Mutations in a nanobody designed against a fern dirigent protein

The site on this dirigent protein from Adiantum capillus-veneris poses a problem of mixed chemistry. Its strands and loops set nonpolar side chains beside polar ones, and a binder must cover the former without leaving the latter short of hydrogen-bond partners. All structures and binding effects here are computed, not measured.

The target sequence is: MPTSLEYYVHVGFALPSLGTLIAPIDSSGSTGTFGQTQLFAFNVTEGADPTSYSLGSMRGYTVQASSTADFHGVEVEVLTYDDGSLNGTISLQGLINAGTNEIAIVGGTGDFRSARGYAIITFLNSTATVALYHHQLFFL

The starting nanobody is: QVQLVESGGGLVQPGGRLRLSCAASGFDVGYNPVQWYRQSPGTERELVAAIVGESSDIDYGDSVKGRFTISRDNAKTTVYLEMNSLKPEDTATYYCSAMGHMLQYWGRGTQVTVSS

Predicted complex (target, then binder):
């Protein structure tokens, strides 16, 4: 298992890439989004260009759990990863907000069995329909 | 905290114009993507327009291209949708939406009705 990995995540804003599963429970709060649950399935590539080598997909959900000024969502995701040398899944979860985020690597399968560590998630840019994120994984 | 409030909807005749506003707080509309969606009864929400950055990347749905213009104020707190040459098929509830790290935020919507 490597000491680190990096890849690019292509966040499409429309179905089937991203969709709302559960509407907000309380829309009267400051954000009006508490309890909103979104599902996602994103393409993951070696390079920032969407035509770069496809490493796999990232599937999961977010749940908005606070409507205060320090608002956060809970993100749970599983990355299916295959670079031709390593293959398996990597499981990640943590608290997220609108900024740069750190989430935990909590496990994996295949070549990533017993994986632990953290990921740094950085927004790079966006078009009107797709946002680009950079993920850096650090294994312990 | 993120909050989006739409305004500017109403009743207008075919060929008319309206300007929708989306007031944002707790969110930098100049940095993250902001979109307008619309929905008619019995249909799925349809992307109408989107803006990212300082108006450097804008996208429109095919049915509104050339007729609608999305823009943002200098204070980066309000996103506008200028709607020209309105048609009956533009009748819908219009929603403002914003994205921050895979969290999608919605306003409550504003009604636009185009009829003679």
């Amino acid at each position: 298992m490597p000491t680190s990995l990096e890849y690019y995540v292509h966040v499409g804003f429309a179905l089937p890439s991203l969709g709302t599963l559960i509407a907000p429970i309380d829309s009267s709060g400051s954000t009006g989004t508490f309890g909103q649950t979104q599902l996602f399935a994103f393409n993951v590539t070696e390079g920032a260009d969407p035509t770069s080598y496809s490493l796999g997909s990232m599937r999961g959900y977010t749940v908005q759990a606070s409507s205060t000024a320090d608002f956060h969502g809970v993100e749970v995701e599983v990355l299916t990863y295959d670079d031709g040398s390593l293959n398996g899944t990597i499981s990640l979860q943590g608290l997220i907000n609108a900024g740069t985020n750190e989430i935990a690597i909590v496990g994996g399968t295949g070549d990533f069995r017993s994986a632990r560590g953290y990921a740094i998630i950085t927004f790079l840019n966006s078009t009107a329909t797709v946002a680009l994120y950079h993920h850096q994984l650090f294994f312990l | 905290q993120v909050q989006l409030v739409e305004s500017g909807g109403g009743l207008v005749q075919p060929g008319g114009r309206l300007r929708l506003s989306c007031a944002a707080s707790g969110f930098d509309v100049g940095y993250n993507p902001v979109q307008w969606y619309r929905q008619s009864p019995g249909t799925e929400r349809e992307l109408v327009a989107a803006i990212v950055g300082e108006s450097s990347d804008i996208d429109y749905g095919d049915s509104v291209k050339g007729r609608f213009t999305i823009s943002r104020d200098n204070a980066k707190t309000t996103v506008y949708l200028e709607m020209n040459s309105l048609k009956p098929e533009d009748t819908a509830t219009y929603y403002c939406s914003a994205m921050g790290h895979m969290l999608q935020y919605w306003g409550r919507g504003t009604q636009v009705t185009v009829s003679s």

Numbering is sequential along each chain and follows no antibody scheme. All mutations are in the binder, each design being built on the best design so far.

Glutamate in place of Tyr31 is predicted to leave binding about unchanged, and is not kept. This CDR1 tyrosine rests against target Phe123. The variant cannot be placed reliably, so what glutamate does there is unknown.

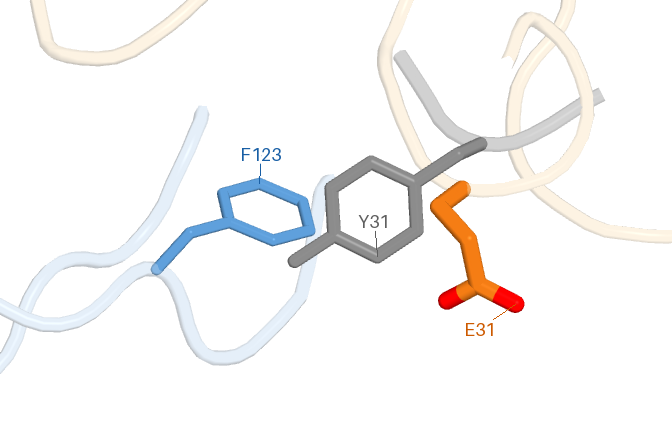
Glutamate (orange) in place of Tyr31 (gray), with target Phe123 (blue). In every panel, a dashed line is a polar contact in that particular model; the discussion ignores those that don't recur across predictions.

Modelling ranks leucine in place of Gln35, with glutamate in place of Met99, below the best design so far. Gln35 in CDR1 only grazes target Phe13, whereas Met99 in CDR3 lies against target Phe13 and Leu18. A charge may suit that nonpolar patch poorly, but the new geometry is uncertain and neither mutation is tested alone.

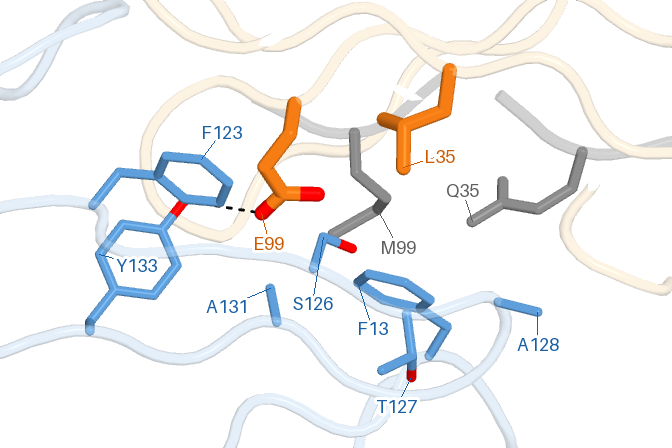
Leucine in place of Gln35 and glutamate in place of Met99, with target residues including Phe13, Phe123 and Tyr133.

Think of threonine in place of Ile58, with leucine in place of Met102, as a predicted upgrade; both are carried forward. CDR2 position 58 scarcely reaches target Ala128 either way. In CDR3, Leu102 keeps methionine's contacts with target Val11 and Phe42, leaves Glu75, and adds Phe40 and Thr62, the latter with a backbone hydrogen bond. The branched side chain plausibly fits this largely nonpolar pocket better, although its contribution is not isolated.

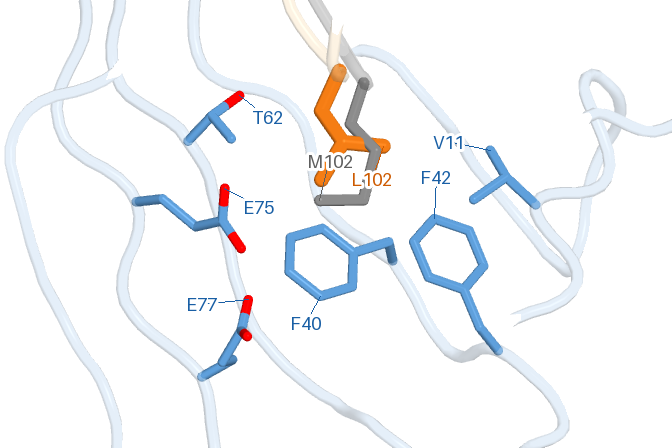
Leucine in place of Met102, with target Val11, Phe40, Phe42 and Thr62.

Introducing lysine in place of Leu102 and serine in place of Gln104 greatly decreases predicted affinity. Leu102 occupies the pocket just described, while Gln104 hydrogen-bonds to target Gln38 and, through its backbone, Gln64. No dependable structure emerges, but burying a charge and shortening a polar side chain could both be costly.

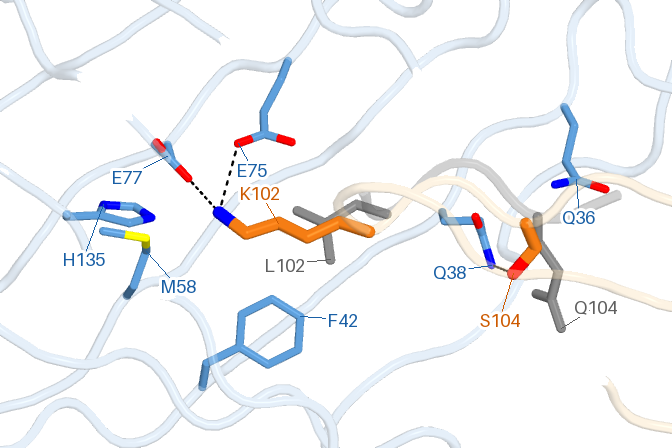
Lysine in place of Leu102 and serine in place of Gln104, with target Gln36, Gln38, Phe42 and Glu75.

In the modelled complex, phenylalanine in place of Leu103 is an affinity-reducing change. This CDR3 leucine nestles among target Gln64, His72, Ile96 and Asn97. A rigid ring may be too bulky there, though its placement is unresolved.

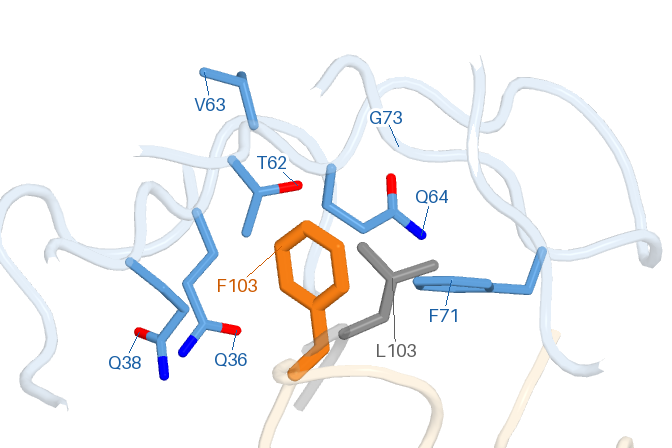
Phenylalanine in place of Leu103, with target Gln38, Thr62, Gln64 and Phe71.

Tyrosine in place of Pro33, with histidine in place of Asp57, is predicted to weaken binding. Tyrosine retains proline's contact with target Phe13, but histidine loses the hydrogen bond from CDR2 to the backbone of target Ala128. Binder Val52 and Asp59 also lose contacts, suggesting that CDR2 loosens.

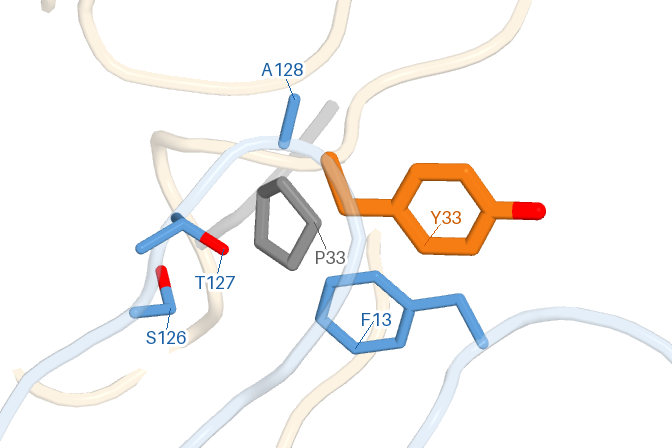
Tyrosine in place of Pro33, with target Phe13, Ser126, Thr127 and Ala128.

Computation places tyrosine in place of His101 above the best design so far, and it is kept. Both CDR3 residues hydrogen-bond to target Glu75 and touch Ile96, Ala98 and Ile121. Tyrosine also packs against target Glu75 and Tyr133, though contact with Asn101 lapses. Its larger ring probably fills the space better while still offering the carboxylate a donor.

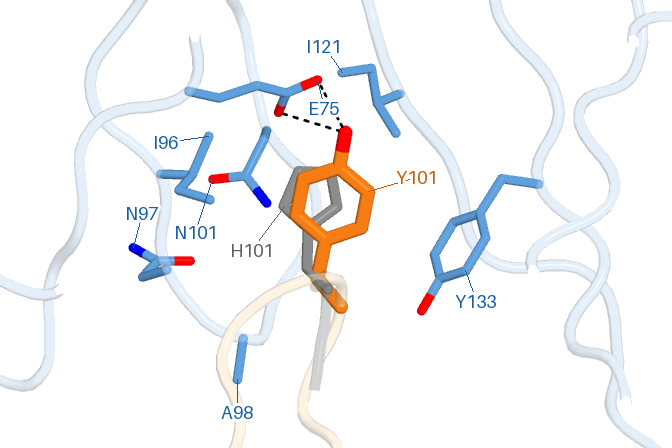
Tyrosine in place of His101, with target Glu75, Ile96, Ile121 and Tyr133.

Think of glutamate in place of Asp57, with glutamine in place of Leu103, as a large predicted downgrade. A longer acid might disturb the bond to target Ala128, and an amide might replace leucine poorly beside target Ile96. Without a trustworthy structure, both explanations remain conjecture.

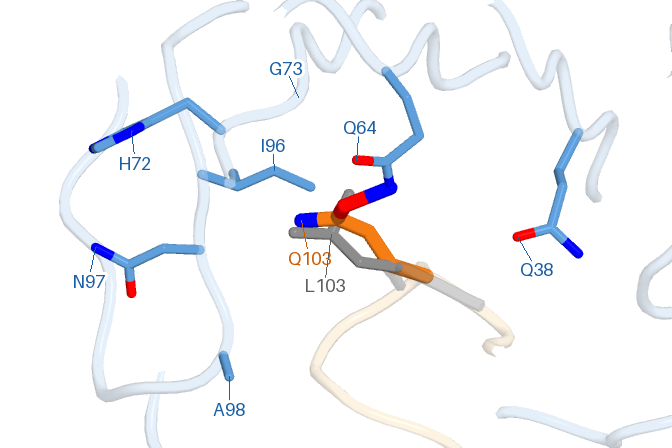
Glutamine in place of Leu103, with target Gln64, His72, Ile96 and Asn97.

Introducing leucine in place of Ala50 decreases computed affinity. Either CDR2 residue touches target Ala128, but with leucine, binder Asp57 loses its hydrogen bond there and binder Asp59 leaves target Thr129. The extra bulk may displace these neighbours, outweighing contacts gained in CDR3.

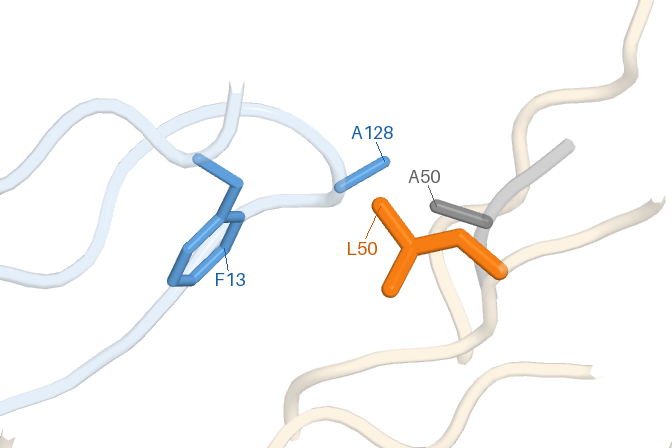
Leucine in place of Ala50, with target Phe13 and Ala128.

For the modelled complex, asparagine in place of Gly53 is an affinity-enhancing change, and is retained. Neither residue at this CDR2 position touches the target consistently, so the contacts do not explain the gain.

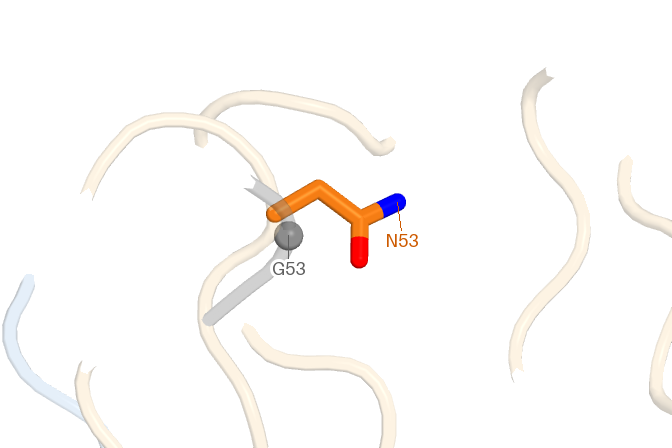
Asparagine in place of Gly53, with no target residue near enough to draw.

Threonine in place of Phe27 is predicted to leave binding much the same, and is not adopted. The CDR1 phenylalanine merely brushes target Ala98 and threonine makes no lasting contact, so little seems to be at stake.

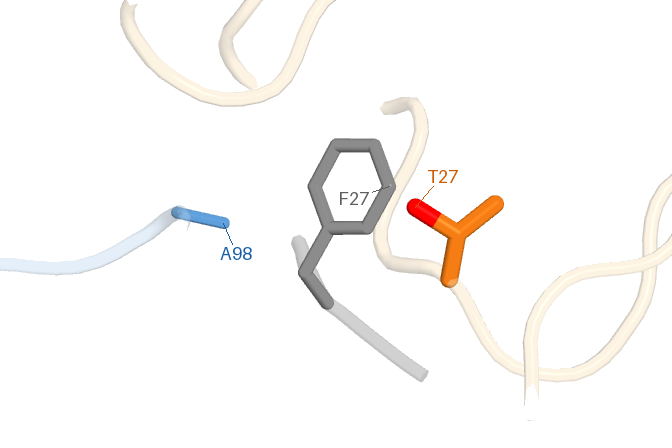
Threonine in place of Phe27, with target Ala98.

Modelling ranks tryptophan in place of Met99 above the best design so far, and it is carried forward. Methionine at this stage touches only target Phe13, whereas the broad indole also reaches Leu18 and Gln38, probably burying more surface. Binder Asn32 gains a hydrogen bond to target Tyr133 as well.

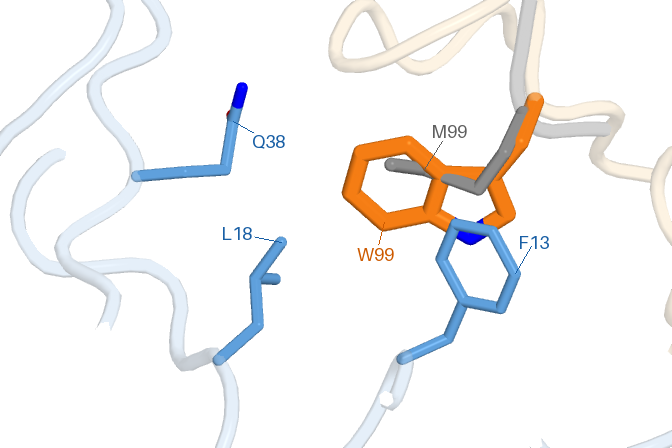
Tryptophan in place of Met99, with target Phe13, Leu18 and Gln38.

Think of phenylalanine in place of Pro33, with tyrosine in place of Asp57, as a predicted downgrade. Phenylalanine adds contacts with target Thr129 and Val130, but tyrosine lies against target Ala128 without the backbone hydrogen bond. The added packing apparently fails to offset this and other lost contacts.

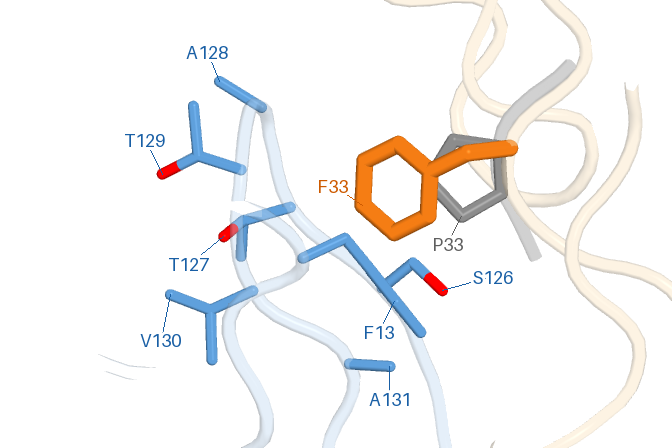
Phenylalanine in place of Pro33, with target Phe13, Ala128, Thr129 and Val130.

Introducing serine in place of Asp59 and phenylalanine in place of Tyr101 lowers predicted affinity. Serine barely reaches target Thr129, against which aspartate rests. Phenylalanine preserves most of the ring packing but lacks the hydroxyl that bonds to target Glu75. Either loss could be responsible.

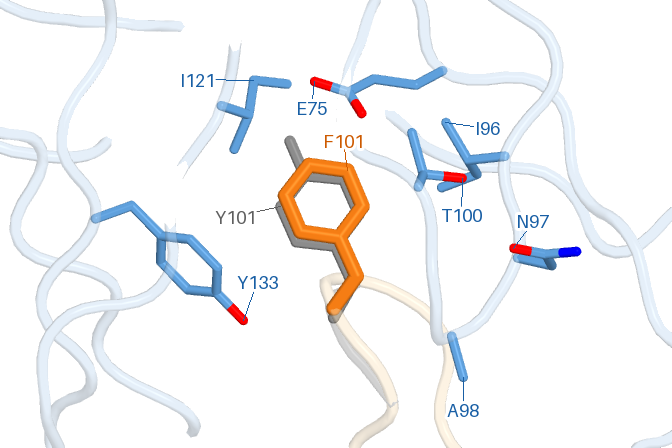
Phenylalanine in place of Tyr101, with target Glu75, Ile96, Ile121 and Tyr133.

In the computed complex, glycine in place of Val52, with serine in place of Asp57, enhances affinity, and both are kept. Glycine gives up most of valine's packing against target Ser126 and Thr127, while serine preserves the bond to target Ala128. Binder Asn53 now meets target Phe123 and forms a backbone-to-backbone hydrogen bond with Ser126. Together, the smaller residues may let CDR2 settle closer.

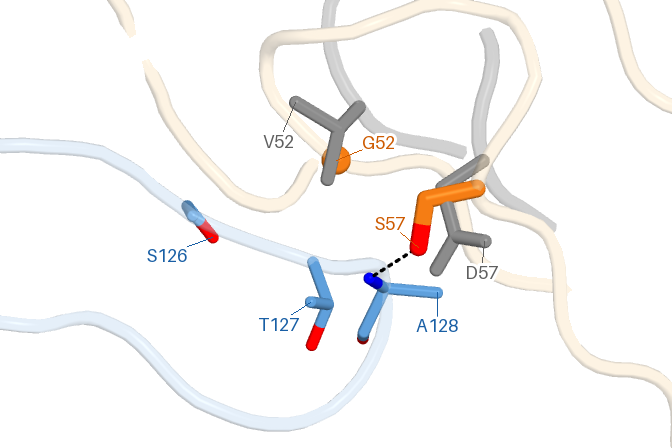
Glycine in place of Val52 and serine in place of Asp57, with target Ser126, Thr127 and Ala128.

This last design is the best overall and is predicted to bind far better than the starting nanobody. It carries Gly52, Asn53, Ser57, Thr58, Trp99, Tyr101 and Leu102.

Its sequence is: QVQLVESGGGLVQPGGRLRLSCAASGFDVGYNPVQWYRQSPGTERELVAAIGNESSSTDYGDSVKGRFTISRDNAKTTVYLEMNSLKPEDTATYYCSAWGYLLQYWGRGTQVTVSS

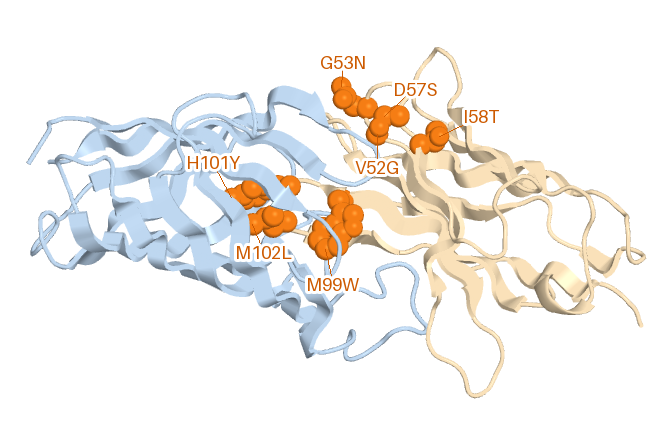
The final complex, with the target pale blue, the binder pale orange and the mutated side chains as orange spheres.

The predictions favor an interface carried chiefly by CDR3. They point to a broad aromatic at binder position 99 over target Phe13 and Leu18, and a ring at 101 that can donate a hydrogen bond to target Glu75. Leucine suits both 102, beside target Val11, Phe40 and Phe42, and 103, beside target Ile96, while binder Gln104 supplies hydrogen bonds to the target's glutamines. In CDR2, they favor small residues at 50 and 52, asparagine at 53, and a short polar side chain at 57 that bonds to the backbone of target Ala128.

The predictions disfavor extra bulk at binder positions 50 and 103. With less certainty, because these mutations come in pairs, they also argue against charge at 99 or 102, a polar residue at 103, rings at 33 and 57, and loss of the hydroxyl at 101.